What a nanobody needs to bind a bacterial acylphosphatase

A phenylalanine, set in a strand beside a helix, was the landmark of this site. The target was a bacterial acylphosphatase, a small enzyme that hydrolyses acyl phosphates, and the binder was a nanobody. Every structure and outcome described here was computed, and none was measured.

The target sequence: MEKVLYKIVVKGKVQGVWFRKYTFNEATRLGIKGFVKNEINNTVYIEAEGTLTTLNEFVKWLHKGSPLSKVSLVTFEMDKLKYYKNFEIYS

The starting nanobody: QVQLVESGGGLVQAGGSLRLSCAASGFTFTILLMAWYRQAPGKEREWVAAITTRGGTTKYADSVKGRFTISRDNAKNTVYLQMNSLKPEDTAVYYCYVLSPGEYWGQGTQVTVSA

Predicted starting complex, target first:
């Protein structure tokens, strides 16, 4: 199955609400590789590699987010694979 | 109500071309991505081409890269698939797909490529 890379920005109340941990758990469940990190501008940035089908399920989940989050916008673009081996939480 | 209407399928000889269209209507949320999938008899549905609506980035399955082109008319919420240099192995039902943030599928249009 062919893979793509999504570069994703998540806006809203998404820092200080365990968002990265829940994102790690969901990415792991879906077999997605890449990373999640908080940005200085109070957003969450994700790079996610998987099949188109799994990535679209992941994006749908990101609109829900962690229990204490309040996601207002999810945007993404597709790009060349970087061949991530694991999914990681960056600080 | 959400509607995805595909058109443009049919029978064509190998080496020929077809252009598929999918008109999307009734969406209350922003469409994030539009794509084409296909399913050949006895096989699982597979994605073929995708385009994002914000930045317009595209991706293609390796089996169609260089032969197929996905494009979109933002004003009409319509996605196209230009299929050139068609091969018998391209024979399948082609499905329009929309992510917004839910997932939506068209009914499918048959493409048959004869030797």
């Amino acid at each position: 199955m062919e893979k793509v890379l999504y570069k994703i920005v998540v806006k809203g109340k998404v820092q200080g609400v365990w968002f990265r941990k829940y994102t790690f758990n969901e990415a792991t469940r879906l077999g997605i590789k890449g990373f999640v990190k908080n940005e200085i501008n109070n957003t969450v940035y994700i790079e996610a590699e998987g099949t188109l089908t799994t990535l679209n399920e992941f994006v749908k989940w990101l609109h829900k987010g962690s229990p204490l989050s309040k996601v207002s916008l999810v945007t993404f673009e597709m790009d060349k694979l970087k061949y991530y081996k694991n999914f990681e939480i960056y600080s | 109500q959400v509607q995805l209407v595909e058109s443009g399928g049919g029978l064509v000889q190998a080496g020929g071309s077809l252009r598929l269209s999918c008109a999307a209507s009734g969406f209350t949320f922003t469409i994030l991505l539009m794509a084409w999938y296909r399913q050949a008899p006895g096989k699982e549905r597979e994605w073929v081409a995708a385009i994002t609506t914000r930045g317009g980035t595209t991706k293609y399955a390796d089996s169609v890269k260089g032969r197929f082109t996905i494009s979109r008319d933002n004003a009409k919420n319509t996605v196209y698939l230009q299929m050139n240099s068609l091969k018998p192995e391209d024979t399948a039902v082609y499905y329009c797909y929309v992510l917004s943030p839910g997932e939506y599928w068209g009914q499918g249009t048959q493409v048959t490529v004869s030797a």

Numbering ran sequentially along each chain, with no antibody scheme. At the start, that phenylalanine, target F76, lay against binder L32 and L33 from CDR1, T52 from CDR2 and L99 from CDR3. CDR2 followed the strand through target E77 and M78, while CDR3 reached the helix carrying target N56, V59 and H63. From the binder's framework, Y37 and W47 covered target L52. Each mutant was compared with the best design up to that point, which I call the parent.

Mutant 1. We began with T30->P + G55->H. Binder T30, in CDR1, had no steady contact with the target, and G55, in CDR2, hydrogen-bonded through its backbone to target E77. The pair was likely an improvement, and it became the parent. H55 kept the backbone bond and laid its side chain against E77, although a few neighbouring CDR2 contacts with target F76 and M78 disappeared. P30 stayed off the target. The added packing may have helped, or proline may have stiffened CDR1, but neither change was tested alone.

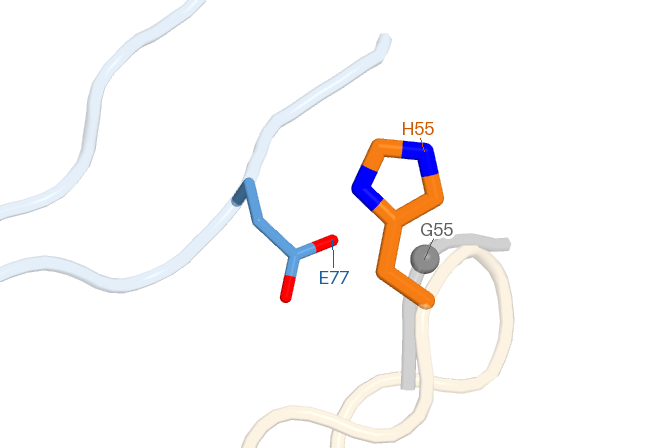
G55->H beside target E77, with the old residue in gray, the new side chain in orange and the target in blue. Only one of the repeated predictions is pictured each time, with dashes for its possible hydrogen bonds; the text counts only contacts that most of the models share.

Mutant 2. Next came L32->D + H55->G. Binder L32 had rested on target F76, and H55 on target E77. Together the changes greatly weakened predicted binding, so the parent stayed. D32 still met F76, G55 kept only the backbone bond, and binder E103 gained a salt bridge to target K60. A carboxylate is a poor partner for an aromatic face, which may explain the drop, though the missing histidine could have shared in it.

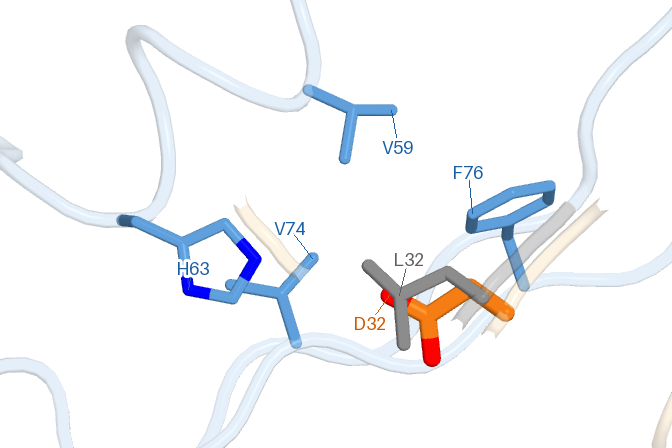
L32->D with target V59, H63, V74 and F76.

Mutant 3. Y97->A shortened a CDR3 tyrosine that both packed against target N56 and hydrogen-bonded to it. For this mutant, computed affinity relative to the parent fell sharply. The nanobody could no longer be placed on the target with confidence. Alanine has neither the ring nor the hydroxyl, so it presumably left N56 uncovered.

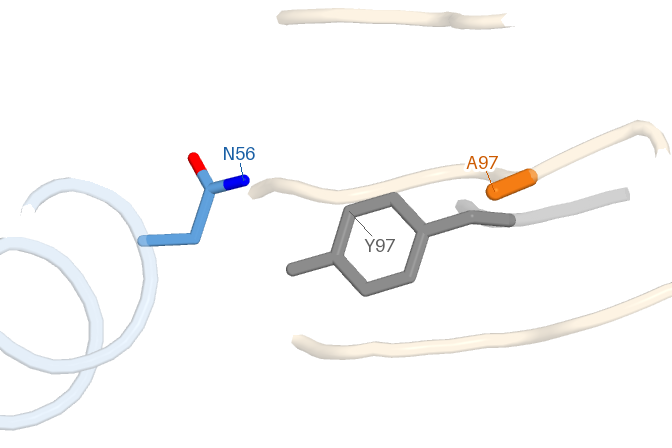
Y97->A with target N56.

Mutant 4. T52->I altered a CDR2 threonine that hydrogen-bonded to target E77 and lay against both E77 and M78. This was likely a major setback. No reliable complex emerged. Isoleucine keeps the branched shape of threonine but puts a larger, nonpolar group where the hydroxyl was, so it probably deprived the glutamate of a partner and crowded the strand.

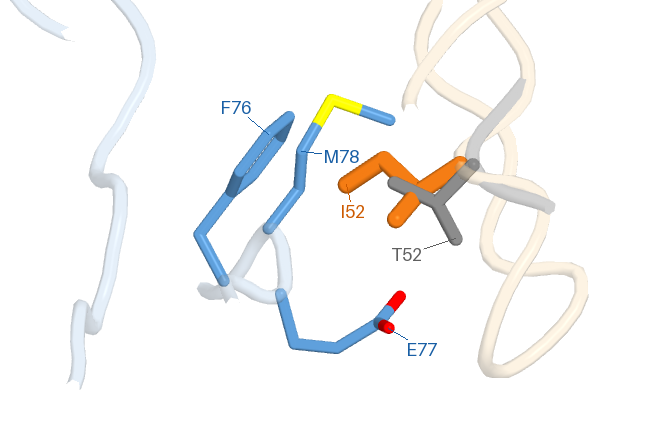
T52->I laid onto the parent's pose, with target F76, E77 and M78.

Mutant 5. T52->N + L99->H paired that same threonine, the partner of target E77, with the CDR3 leucine that spanned target N56, V59 and F76. The combination was predicted to weaken binding severely. Again the binding position was uncertain. Asparagine can donate a hydrogen bond, but with a different reach, and histidine is flatter and more polar than leucine. Either mismatch could have been responsible.

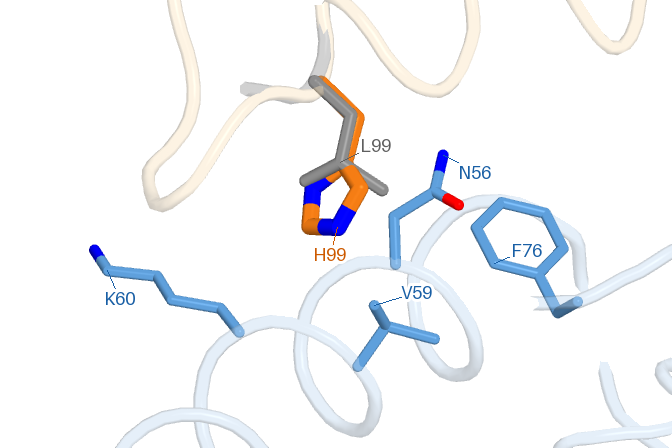
L99->H laid onto the parent's pose, with target N56, V59, K60 and F76.

Mutant 6. L99->Y + G102->S stayed within CDR3, where L99 sat among target N56, V59 and F76, and G102 only grazed target K60. Modelled affinity dropped far below the parent's. Y99 retained the leucine's partners and added hydrogen bonds to the target backbone at N56 and K60, while S102 remained marginal. However, binder Y97 lost its packing on N56. The larger ring may have displaced its neighbour, though the serine could also have disturbed the loop. Extra hydrogen bonds did not guarantee a better prediction.

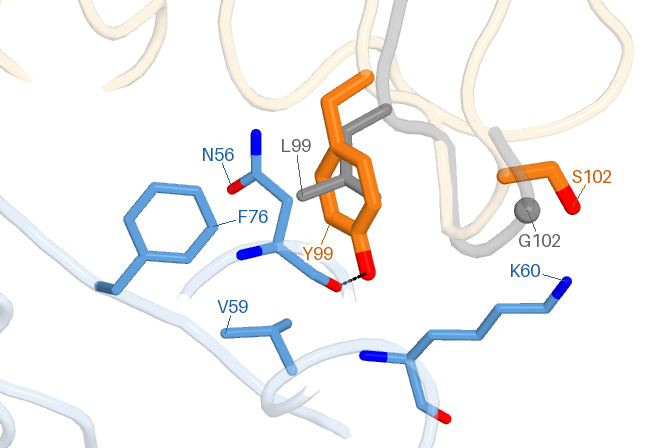
L99->Y + G102->S with target N56, V59, K60 and F76.

Mutant 7. L33->D replaced the other CDR1 leucine resting on target F76. It was likely a large step backward. The model found no dependable placement for the binder. Aspartate is costly to strip of water, and the aromatic ring would have offered its charge little in return.

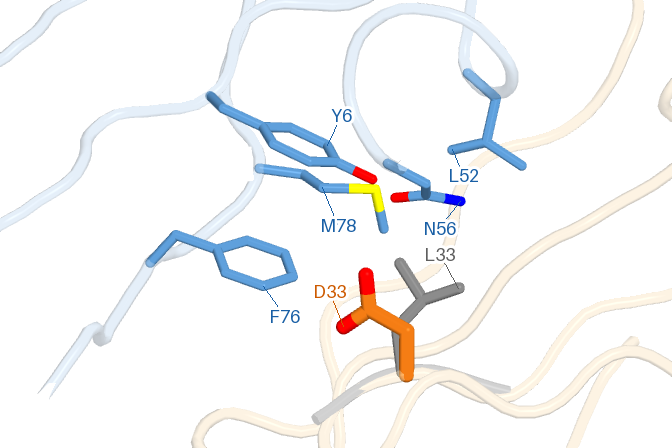
L33->D laid onto the parent's pose, with target Y6, L52, N56, F76 and M78.

Mutant 8. L33->P tried an uncharged residue at the same contact with target F76. This change in the binder also weakened predicted binding greatly. The arrangement of the two proteins was left unresolved. Avoiding charge was apparently not enough: proline lacks the reach of leucine, and it may have distorted the backbone as well.

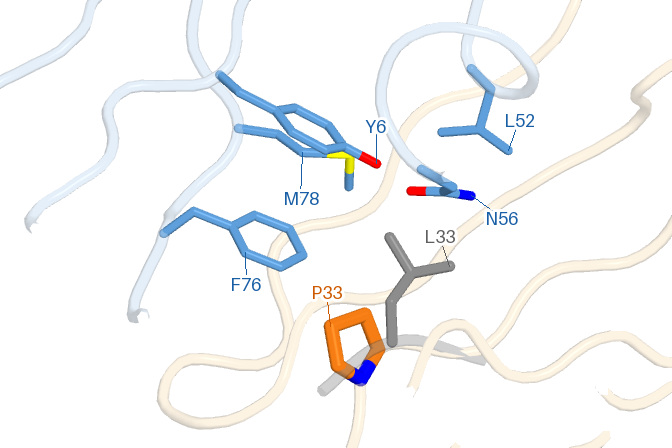
L33->P laid onto the parent's pose, with target Y6, L52, N56, F76 and M78.

Mutant 9. L33->E + I51->D changed the leucine on target F76 along with a CDR2 isoleucine that just brushed target M78. Expected affinity fell steeply. No trustworthy complex was obtained. Glutamate at 33 plausibly met the same difficulty as aspartate, but position 51 usually faces into a nanobody's core, where a charge could do its own damage.

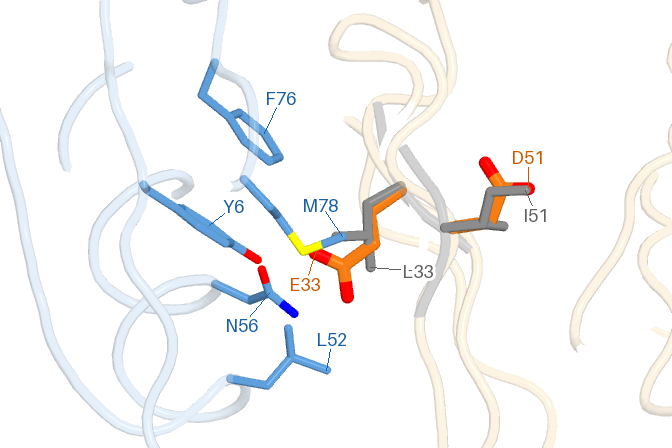
L33->E + I51->D laid onto the parent's pose, with target Y6, L52, N56, F76 and M78.

Mutant 10. In L32->D + T57->S, the leucine had lain on target F76, while T57, in CDR2, had hydrogen-bonded to target E77 and packed on M78. The pair was likely a serious setback. D32 remained against F76. S57 kept the bond to E77 and traded its packing for a hydrogen bond to the M78 backbone. Since mutant 2 also carried D32, the aspartate was the natural suspect, although it was never isolated.

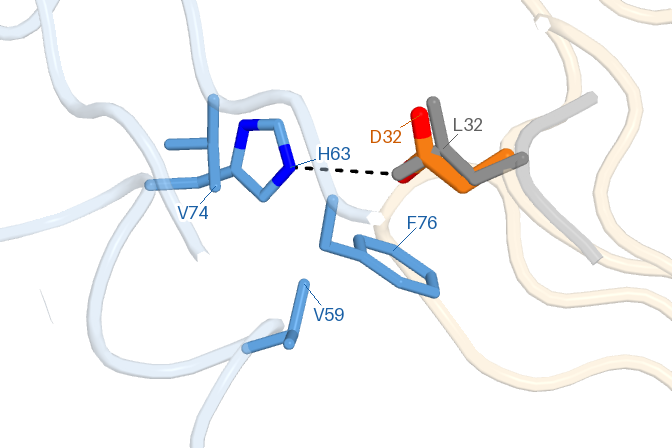
L32->D with target V59, H63, V74 and F76.

Mutant 11. I51->T + K59->T involved the isoleucine at the fringe of target M78 and a CDR2 lysine lying across target V4 and M78. These changes left predicted binding about as it was, and the parent was kept. T51 stayed peripheral, and T59 held M78 but no longer reached V4. Meanwhile, binder T52 gained packing on target F76, and T57 a backbone hydrogen bond to E77. Small gains may have offset a small loss.

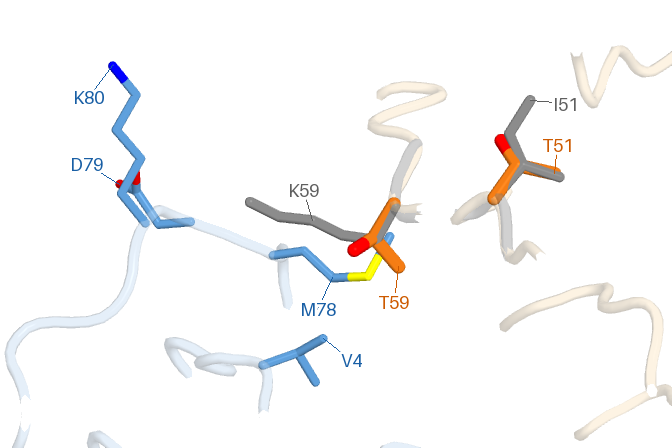
I51->T + K59->T with target V4, M78, D79 and K80.

Mutant 12. L99->Y + E103->K took the leucine from among target N56, V59 and F76 and reversed a CDR3 charge that hovered near target N56, E57 and K60. Computed affinity declined drastically. The nanobody adopted a different pose, with Y99 on target P67 and K103 bonded to the backbone of target S69. Repulsion from K60, a poorly fitting tyrosine, or both may have disfavored the original site.

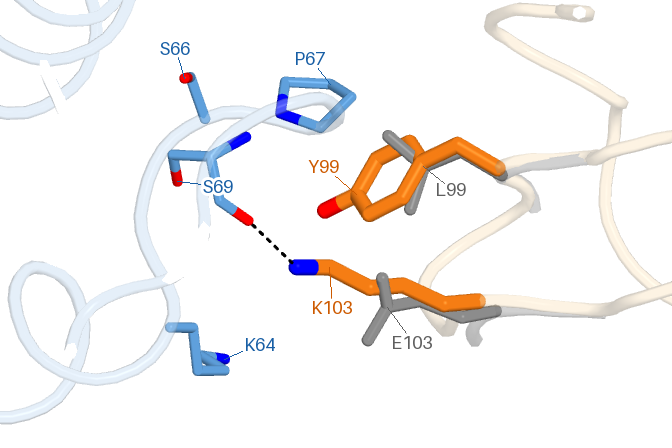
L99->Y + E103->K with target K64, S66, P67 and S69, the parent laid onto the new pose.

Mutant 13. G102->Y put a large ring on the CDR3 glycine that skimmed target K60. This was likely a setback. The tyrosine found no lasting contact with the target, so the interface did not explain the decline. Perhaps the loop needed the backbone freedom of glycine.

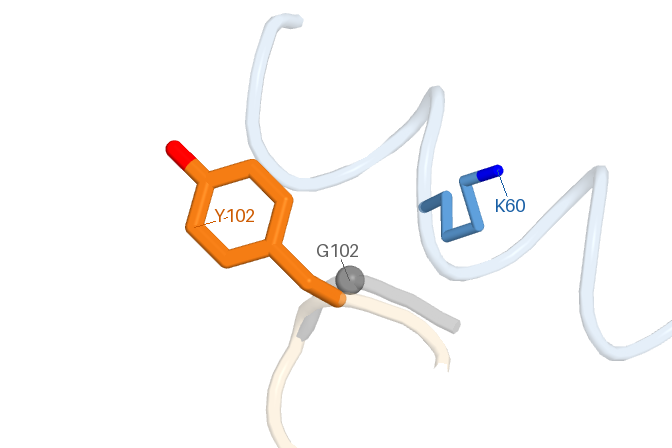
G102->Y with target K60.

Mutant 14. Y97->I returned to the tyrosine that covered and hydrogen-bonded target N56. The change was predicted to weaken binding substantially. I97 made no steady target contact, and binder W47 lost its contact with target E2. Taken with the alanine result, this suggested that the position needed the reach of tyrosine, which a shorter nonpolar side chain could not supply.

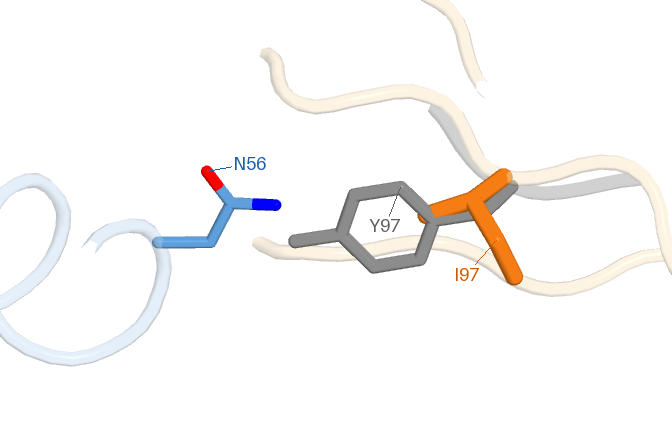
Y97->I with target N56.

Mutant 15. P101->V replaced the CDR3 proline that leaned on target H63. Predicted affinity rose relative to the parent, and the change was carried forward. V101 packed on the same histidine and acquired no new partner, so the contacts alone did not account for the gain. Valine may have fitted the ring better or allowed the loop to relax.

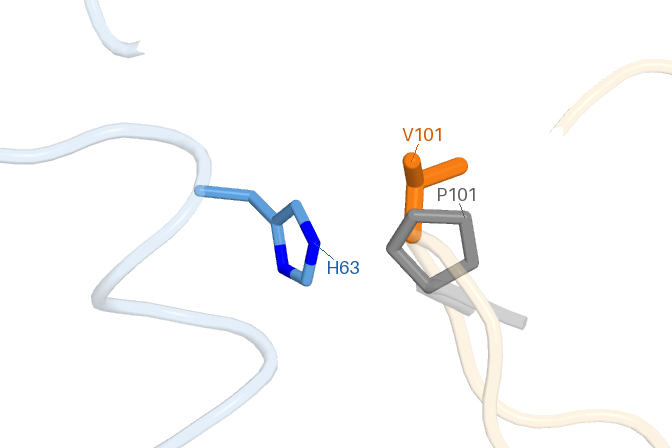
P101->V with target H63.

Mutant 16. L32->N offered a neutral polar side chain where leucine had touched target F76. It was likely a step down from the new parent. N32 still met F76 and added a hydrogen bond to the backbone of target V74. That bond apparently did not repay the loss of nonpolar surface, a reading that also fitted both aspartate mutants.

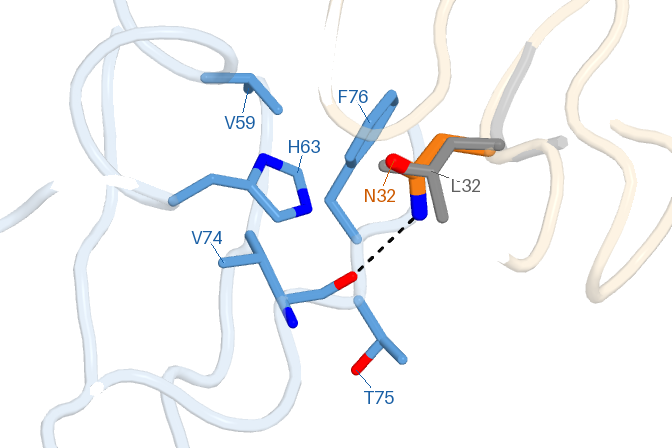
L32->N with target V59, H63, V74, T75 and F76.

Mutant 17. L33->I exchanged the leucine on target F76 for its isomer. Even this weakened modelled binding, though less than the earlier changes here. I33 touched both F76 and target M78. Isoleucine branches closer to the backbone, so I inferred that the position depended on the shape of leucine as well as its hydrophobicity.

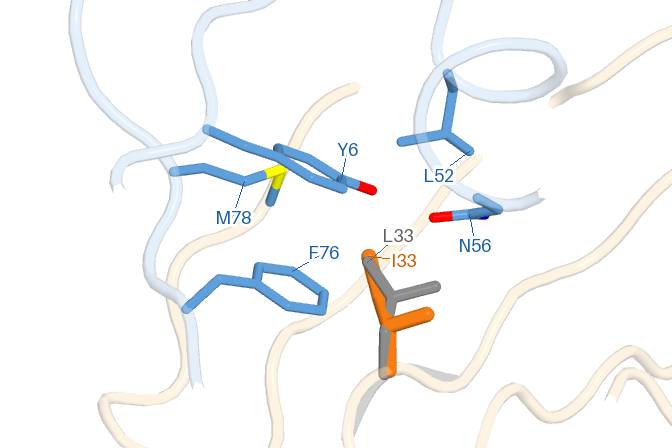
L33->I with target Y6, L52, N56, F76 and M78.

Mutant 18. F29->D + E103->D changed a CDR1 phenylalanine with no steady target contact and the CDR3 glutamate that by now packed on target K60. Expected affinity went up, and both changes were kept. D29 stayed off the target. D103 formed a salt bridge with K60, despite lying near the like charge of target E57. Binder L99 also reached K60, while Y97 lost its hydrogen bond to N56 but kept its packing. The shorter acid may have positioned the lysine better, although a contribution from D29 could not be excluded.

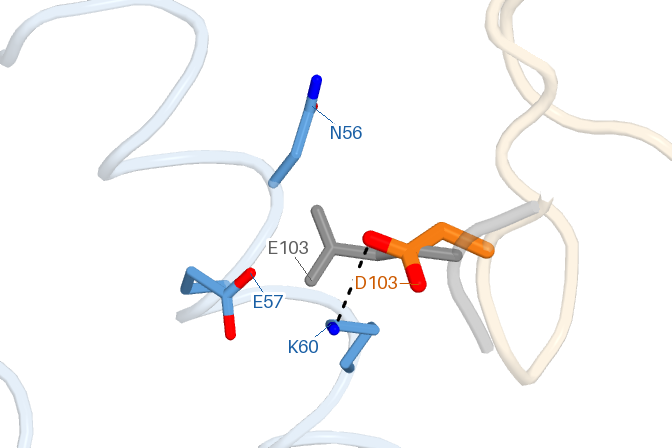
E103->D with target N56, E57 and K60.

That mutant was the best overall. It carried F29->D + T30->P + G55->H + P101->V + E103->D, had a confidently modelled interface, and was predicted to bind far better than the starting nanobody.

The final sequence: QVQLVESGGGLVQAGGSLRLSCAASGFTDPILLMAWYRQAPGKEREWVAAITTRHGTTKYADSVKGRFTISRDNAKNTVYLQMNSLKPEDTAVYYCYVLSVGDYWGQGTQVTVSA

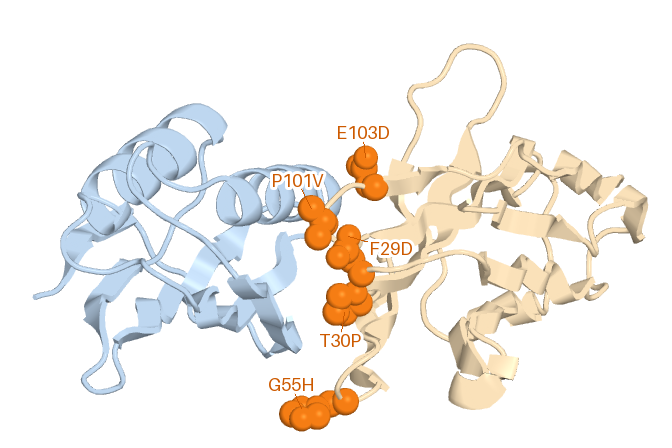
The final complex, with the target in pale blue, the binder in pale orange and the side chains that differ from the start as orange spheres.

So what did this target want? Around target F76 and V59, the predictions favored leucines at binder 32, 33 and 99, with the exact shape appearing to matter at 33. Target N56 was best covered by tyrosine at 97, perhaps more for its ring than for its hydrogen bond. Along target E77 and M78, the favored design had threonines at 52 and 57 as small hydrogen-bond donors, with histidine at 55 alongside. In CDR3, the predictions favored valine at 101 against target H63, glycine at 102 and, less certainly, aspartate at 103 facing target K60. Framework Y37 and W47 covered target L52 in both the starting and final designs, but were never varied.

The predictions argued against charged or polar replacements beside F76, proline at 33, isoleucine at 52, shorter side chains at 97 and bulk at 102. Larger rings at 99 and lysine at 103 were disfavored too, though only in combinations. Above all, they favored preserving the nonpolar fit around the phenylalanine over trading it for extra hydrogen bonds.